# Editing a minibinder against a CENP-V/GFA domain-containing protein

The target was a CENP-V/GFA domain-containing protein from Botryosphaeriales.

Target sequence: MSSDNLITYRGNCHCGQVKFTAALRDIRTYPIIRCNCSICTKNGYLLVYPKRENVKFISGEDSLSDYLFATKTKPHRFCRNCGTSILIDFEKADVEALRSIFAVNLRTFVDIEDVMNELQFRDVDGKSKCNPPYQVPF

Starting minibinder: GLEKERQKERYIKTLEEILDKELGEAKSLGQETFMDFIKIGLTPEEEERKKLLKAFRKHMKKVAREYRKAANQ

Backbone model:
Amino acid sequence: MSSDNLITYRGNCHCGQVKFTAALRDIRTYPIIRCNCSICTKNGYLLVYPKRENVKFISGEDSLSDYLFATKTKPHRFCRNCGTSILIDFEKADVEALRSIFAVNLRTFVDIEDVMNELQFRDVDGKSKCNPPYQVPF
Amino acid sequence: GLEKERQKERYIKTLEEILDKELGEAKSLGQETFMDFIKIGLTPEEEERKKLLKAFRKHMKKVAREYRKAANQ
């Protein structure tokens, strides 16, 4: 796989404390993953999967907090001030092959709303694959 | 194109077969990892998907071994 076609995207949380770049193939040229599982639905994730080395924090990495659930091996990192969901970190994943990857929330990219209609989405049915199913906490 | 989508569907089916064969009735133990591999594997090129598939099979065999050891205690 060639990496010479990477585009550097800028991203930020709403309050601006967290700022980062992610280098990816042009996000308009491949389907963006849209999962219907509970956490992806609640956080509004539209996920892209850059290599860890292609994600750089400009500032505010220390403003991130972690949410862990299920196997607790993939921290969901968000800005502790404004709550913006930034990424899922696979560094502690049980499978070594996944540890070199982030799942980054596309919604955090600068001006993403201006190109949203140009993107292709692939729906993934994570809800039907959860076992045990998400327990509604009422 | 169409051939790329067929390769992705075959990748998904192969992951399902591995899950069923290696874990059987204990496949709930692999569901989170299975979903990670689906989502990640739908993005990269075919050669990267092949590498992910090998890693998935190796991992599910390990999970199966650990499950059987715990169940026999």

All structures and binding effects described here came from computation, and none was measured.

## Helix 2 and the target's I33 and Y49

Mutant 1 carried Q31→Y/D36→G/K39→Y in binder helix 2, and its predicted affinity was flagged as sharply down from the starting design, the first baseline. D36 had formed a salt bridge with target K74 and rested against target F90, whereas glycine only grazed target L98. K39 had lain across target I33 and C35, but in a different binding pose Y39 met target Y49, L98 and I101. Position 31 went from brushing target K129 and N131 to leaning on K74 and C130. The lost charge pair and glycine's poor fit in a helix were plausible costs, though no edit could be blamed individually. None was kept.

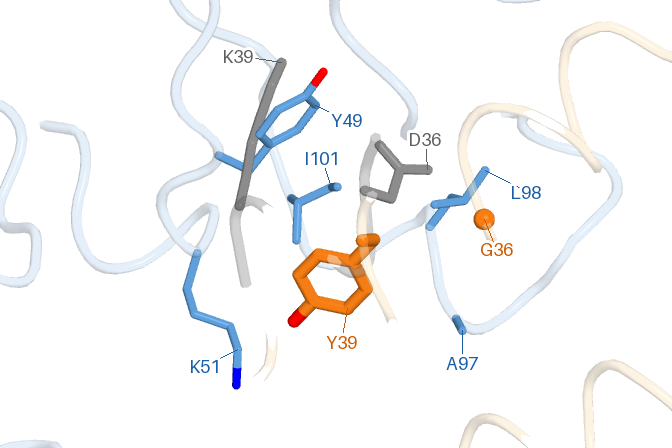
K39→Y and D36→G near target Y49, K51, A97, L98 and I101, with the old binder laid onto the new pose, old side chains in gray, new ones in orange and target residues in blue. These views use one predicted model apiece and draw its polar contacts as dashes; only those that persist from model to model count as bonds in the text.

Mutant 2 carried L42→A in helix 2, and as a result much predicted affinity was lost. Leucine had sat against target I33 and R122. Alanine touched target I33 and Y49 in a shifted pose, where binder I38 reached target V124 and binder E16 lost its salt bridge to target K129. A lone methyl group was probably too small to span I33 and R122 and hold the helix in place. L42 stayed.

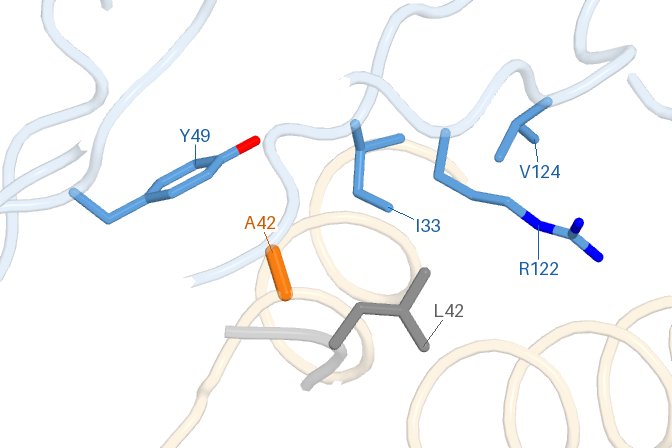
L42→A beside target I33, Y49, R122 and V124.

## Side chains on all three helices

Per the model, E16→D in helix 1, mutant 3, probably lowered affinity by a wide margin. E16 had paired with target K129, and with aspartate the binder could not be placed reliably. Aspartate keeps the charge but is one methylene shorter and less suited to a helix, so either reach or helix stability may have suffered. There were no new contacts to decide between these, and the baseline was unchanged.

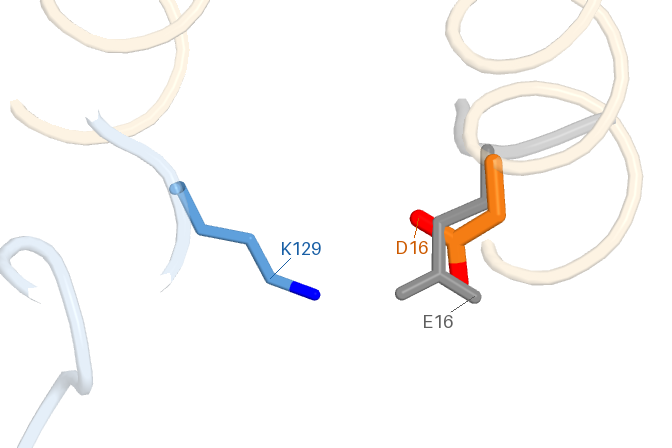
E16→D near target K129, with the mutant laid onto the baseline pose.

Mutant 4, I40→E in helix 2, registered a steep drop in predicted affinity. Isoleucine had nestled against the aromatic rings of target Y49 and F90, while the glutamate version found no dependable binding position. Burying a carboxylate against this largely nonpolar patch would likely strip away its water with little compensation. I40 was retained.

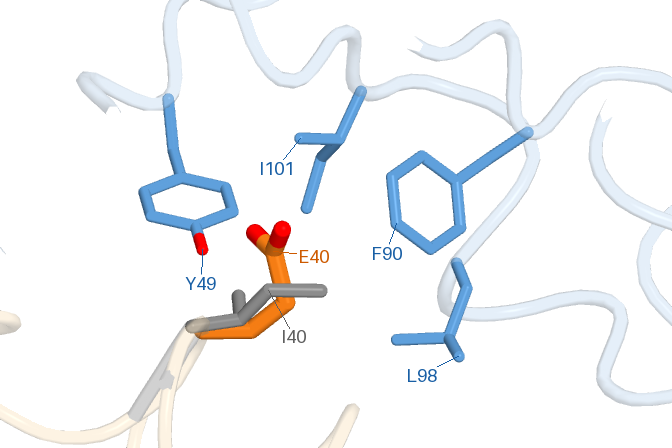
I40→E among target Y49, F90, L98 and I101, with the mutant laid onto the baseline pose.

As a result of H59→E in helix 3, mutant 5 lost a great deal of modelled affinity. Histidine had contacted target D94 and V95, and glutamate kept only V95. The binder shifted, separating its E16 from target K129 and loosening its E32 from target T71 and K74. Repulsion between the new acid and target D94 was a reasonable inference. The edit was dropped.

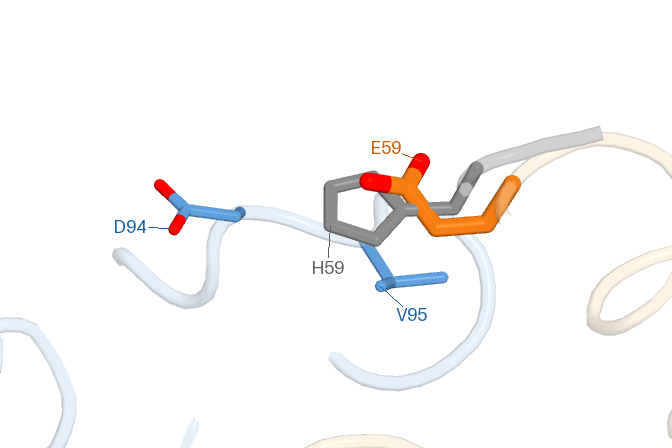
H59→E beside target D94 and V95.

## Helix 2 and the loop after it

The model indicated that L42→W, mutant 6, probably lowered affinity. Tryptophan gave up leucine's contacts with target I33 and R122 and made no lasting ones of its own, although binder I40 gained target L98. The penalty was smaller than with alanine. Together, the two edits suggested that this site suited a medium-sized aliphatic side chain, and leucine remained.

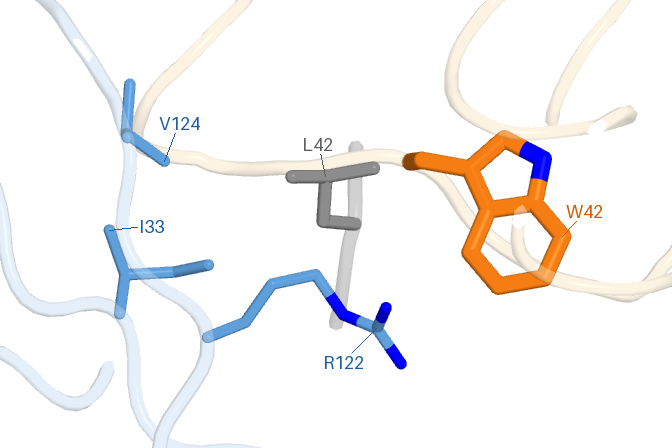
L42→W near target I33, R122 and V124.

For mutant 7, E32→P/P44→L/E48→T, the predicted affinity flag was up. In helix 2, E32 had made a hydrogen bond to target T71 and a salt bridge to target K74, whereas proline merely skimmed target N131. In the loop, P44 had brushed target M1 and L44 had no persistent partner. Position 48 in helix 3 made no stable contact before or after.

Elsewhere, binder I40 added target L98 and I101, and binder T43 added target I33. The binder also gave up the E16 bridge to target K129, the close packing of D36 against target K74, and the contact of L42 with target I33. Helix 2 may have settled more favorably on the nonpolar surface, but the edits were never separated, so none could take the credit. All three were carried into the new baseline, which evidently could do without the E16 bridge.

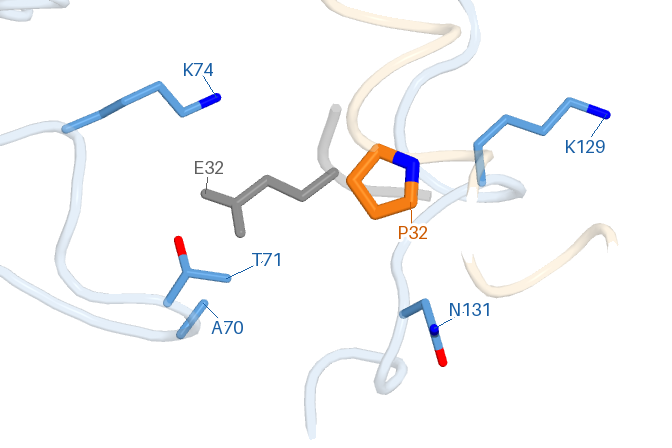
E32→P near target A70, T71, K74, K129 and N131.

With L44→D in the loop, mutant 8 lost much of the new baseline's predicted affinity. Leucine had held no regular contact, and aspartate came only fleetingly against target R25. Yet the pose moved, parting binder I40 from target L98, binder T43 from target Y30, and binder H59 from target D94. The direct contacts of position 44 did not explain the loss, though an altered loop conformation might have. L44 was kept.

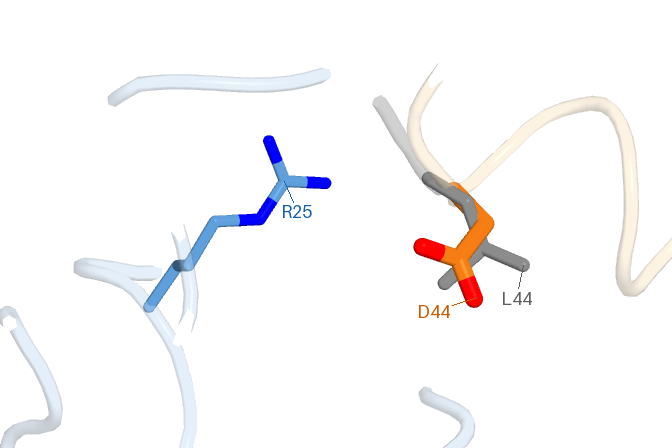
L44→D near target R25.

## The target-facing side of helix 2

According to the model, I40→V in mutant 9 probably left affinity about where it was. Isoleucine had reached target Y49, F90, L98 and I101. Valine retained Y49 and I101, while binder L42 regained target I33. Unlike glutamate, valine preserved the branched, nonpolar character, which seemed to matter more than touching the whole patch. With no clear gain, the baseline kept isoleucine.

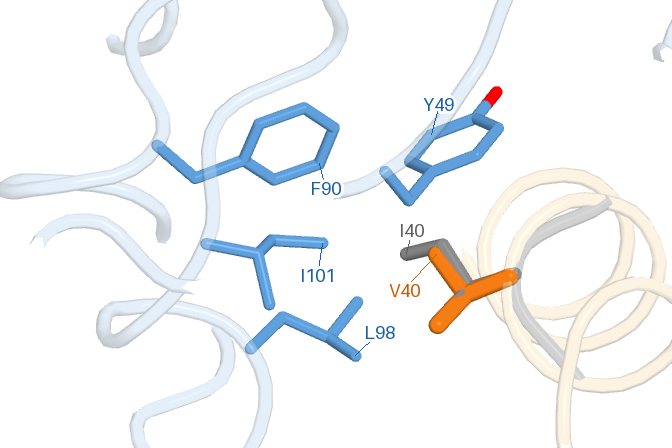
I40→V among target Y49, F90, L98 and I101.

Mutant 10 combined F37→W/K39→I/T43→S, and its computed affinity came back far down. In the baseline, F37 had covered target V95 and L98, K39 had stretched over target I33, C35 and Y49, and T43 had met target Y30, I33 and Y49. The mutant gave no trustworthy pose. A larger ring, a shorter branched chain in place of lysine, and a missing methyl group could each have spoiled the fit, and their effects could not be told apart. All were discarded.

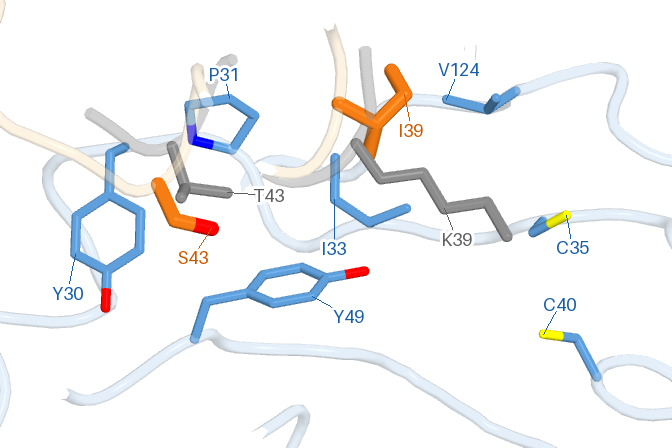
T43→S and K39→I near target Y30, I33, C35, Y49 and V124, with the mutant laid onto the baseline pose.

As a result of Q31→N/F34→Y/D36→P, mutant 11 suffered a large loss of expected affinity. Q31 and F34 had only grazed target K129. Both replacements pressed against it, and N31 hydrogen-bonded to its backbone. P36 kept target F90 and added L98 but could not form aspartate's salt bridge to target K74, while binder I40 lost F90 and L98. As in mutant 1, a helix-disrupting residue had replaced D36, which cast suspicion on that edit without isolating it. The baseline stood.

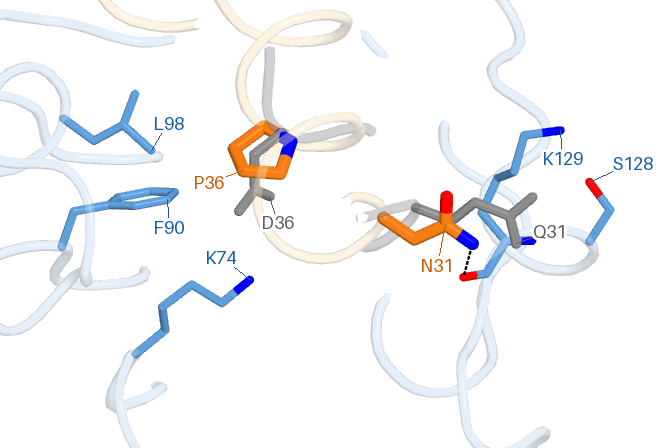
D36→P and Q31→N near target K74, F90, L98, S128 and K129.

Per the model, S28→N/F34→D/I40→T in mutant 12 probably weakened binding severely. The backbone of S28 had hydrogen-bonded to target N131, F34 had lightly met target K129, and I40 had occupied the patch around target Y49 and I101. No reliable complex emerged for the mutant. Threonine resembles the tolerated valine in shape, so its hydroxyl was a possible liability, but the other two edits could also have contributed. None was adopted.

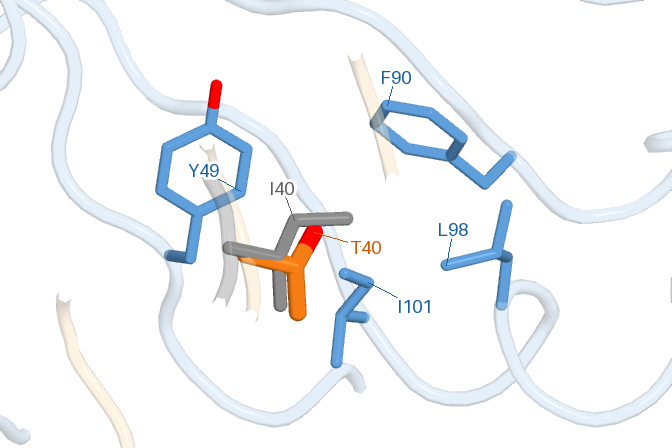
I40→T near target Y49, F90, L98 and I101.

## Around the target's R122 and Y30

Mutant 13, E5→Q in helix 1, read as essentially flat in predicted affinity. E5 had formed a salt bridge with target R122 in the starting design but hardly reached it in the current baseline. Glutamine had no consistent contact. Neutralizing such a marginal charge apparently cost little, and E5 was left in place.

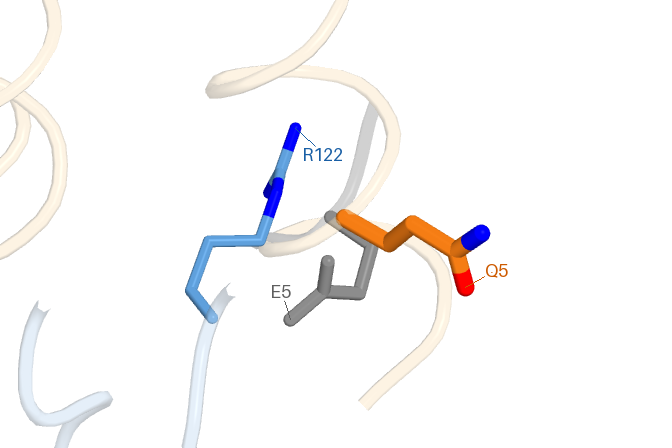
E5→Q near target R122.

Mutant 14 carried E9→K/F37→Y/L44→F, and predicted affinity fell heavily as a result. In helix 1, lysine abolished the salt bridge from E9 to target R122, and binder K8 ended up near that same positive residue. Y37 kept target L98 but lost the contact phenylalanine had made with V95. In the loop, F44 reached target Y49 where leucine had had no partner. Binder I40 also lost target L98, and binder H59 lost target D94. Charge repulsion, a hydroxyl beside a nonpolar surface and a bulkier loop were all possible causes. The set was rejected.

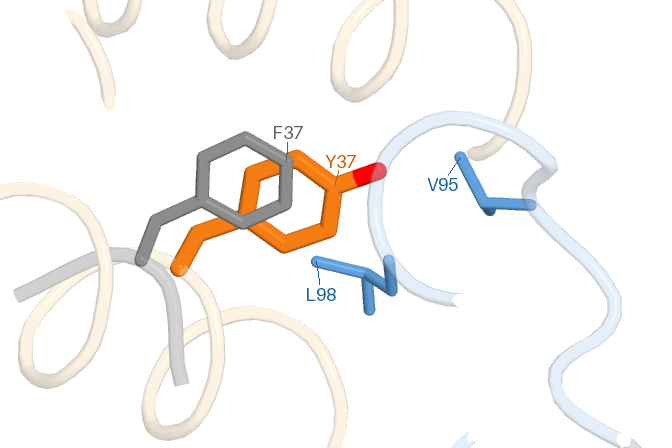
F37→Y beside target V95 and L98.

By the model's estimate, T43→V at the end of helix 2, mutant 15, probably reduced affinity. Threonine had touched target Y30, I33 and Y49. Valine held only I33 of these, although its backbone hydrogen-bonded to target R25. Binder D36 drew against target K74, and binder K8 again approached the like-charged target R122. Since the edit swapped a hydroxyl for a methyl of similar size, the site seemed to prefer some polarity. It was not kept.

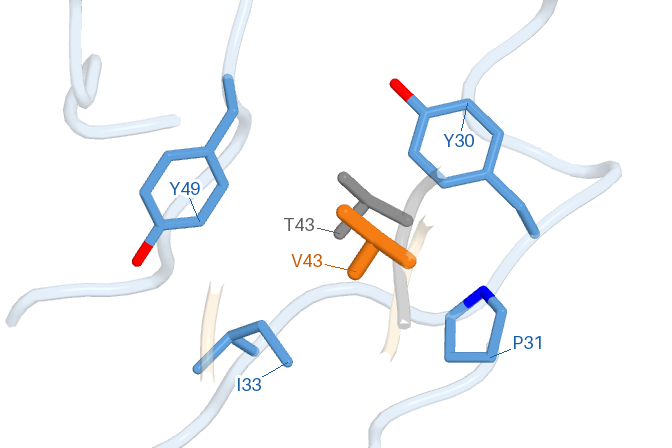
T43→V near target Y30, P31, I33 and Y49.

For mutant 16, E9→Y in helix 1, the predicted affinity flag stayed roughly level. Tyrosine surrendered the salt bridge to target R122 and found no steady partner. Binder E45 settled against target R25, while binder I40 lost target I101. The bridge therefore looked dispensable, and its loss alone was unlikely to explain mutant 14. The baseline retained E9.

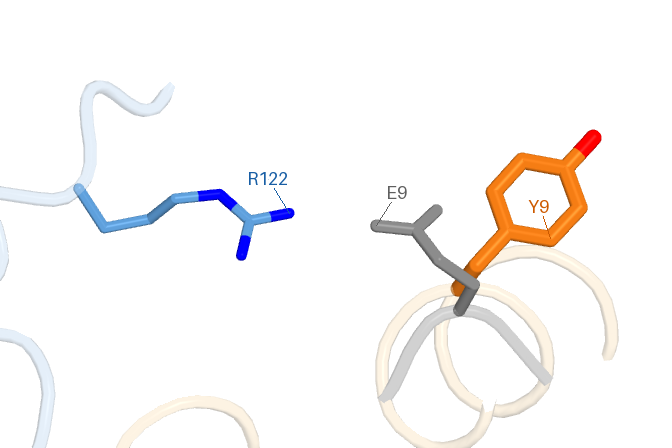
E9→Y near target R122.

As a result of T43→Q, mutant 17 gained predicted affinity. Glutamine preserved threonine's contacts with target Y30, I33 and Y49 and added hydrogen bonds to the target backbone at P31, L47 and Y49. Its own backbone bonded to target R25. Binder L42 recovered target I33, and binder I40 let go of target F90. The longer side chain ends in an amide that can both donate and accept hydrogen bonds, and it probably satisfied backbone groups that threonine could not reach and valine could not pair with. The edit was carried forward.

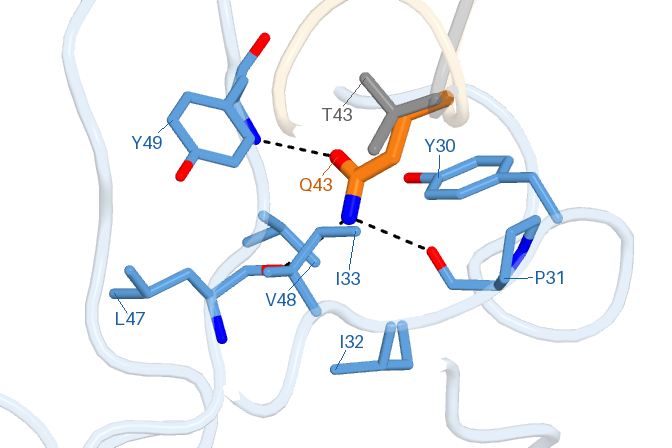
T43→Q among target Y30, P31, I32, I33, L47, V48 and Y49.

## The whole interface

Mutant 17 was the best design overall. It carried E32→P/T43→Q/P44→L/E48→T, had a confidently modelled interface, and was predicted to bind better than the starting design.

Final sequence: GLEKERQKERYIKTLEEILDKELGEAKSLGQPTFMDFIKIGLQLEEETRKKLLKAFRKHMKKVAREYRKAANQ

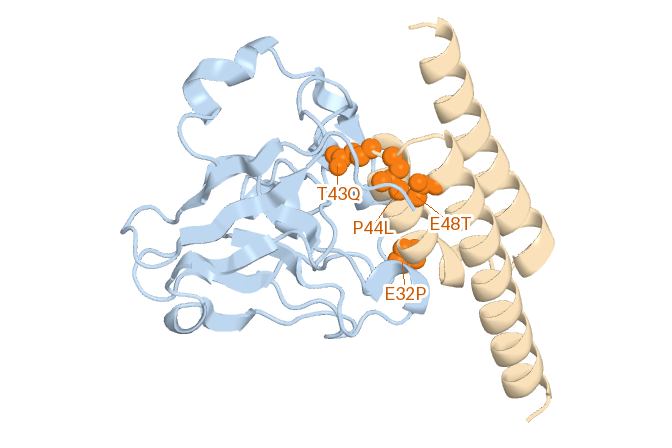
The whole final complex, with the target in pale blue, the binder in pale orange and the side chains that differ from the start as orange spheres.

The predictions favored a binder whose helix 2 carried most of the interface. Position 40 needed a nonpolar side chain, isoleucine or valine, against the patch around target Y49 and I101. Position 42 did better with leucine than with a much smaller or larger residue beside target I33 and R122. Position 43 did best with glutamine, which combined packing with hydrogen bonds to the target backbone. On helix 3, histidine was preferred to glutamate at position 59, next to target D94.

The favored design also kept F37 on target V95 and L98, D36 paired with target K74, and K39 across target I33, C35, Y49 and V124, although these were edited only in combinations. P32, L44 and T48 were likewise favored as a set. Binder M35 lay against target V124 to G126 and K129 but was never varied. The helix 1 acids at positions 5 and 9 could each be exchanged for a neutral residue with little predicted effect.

The predictions argued against acids at binder positions 40, 44 and 59, against valine at 43 and, in the starting design, against shortening E16. More tentatively, they disfavored glycine or proline at 36 and added positive charge near target R122. Overall, they favored well-sized nonpolar side chains along helix 2, with a polar one at its end long enough to reach the target's backbone.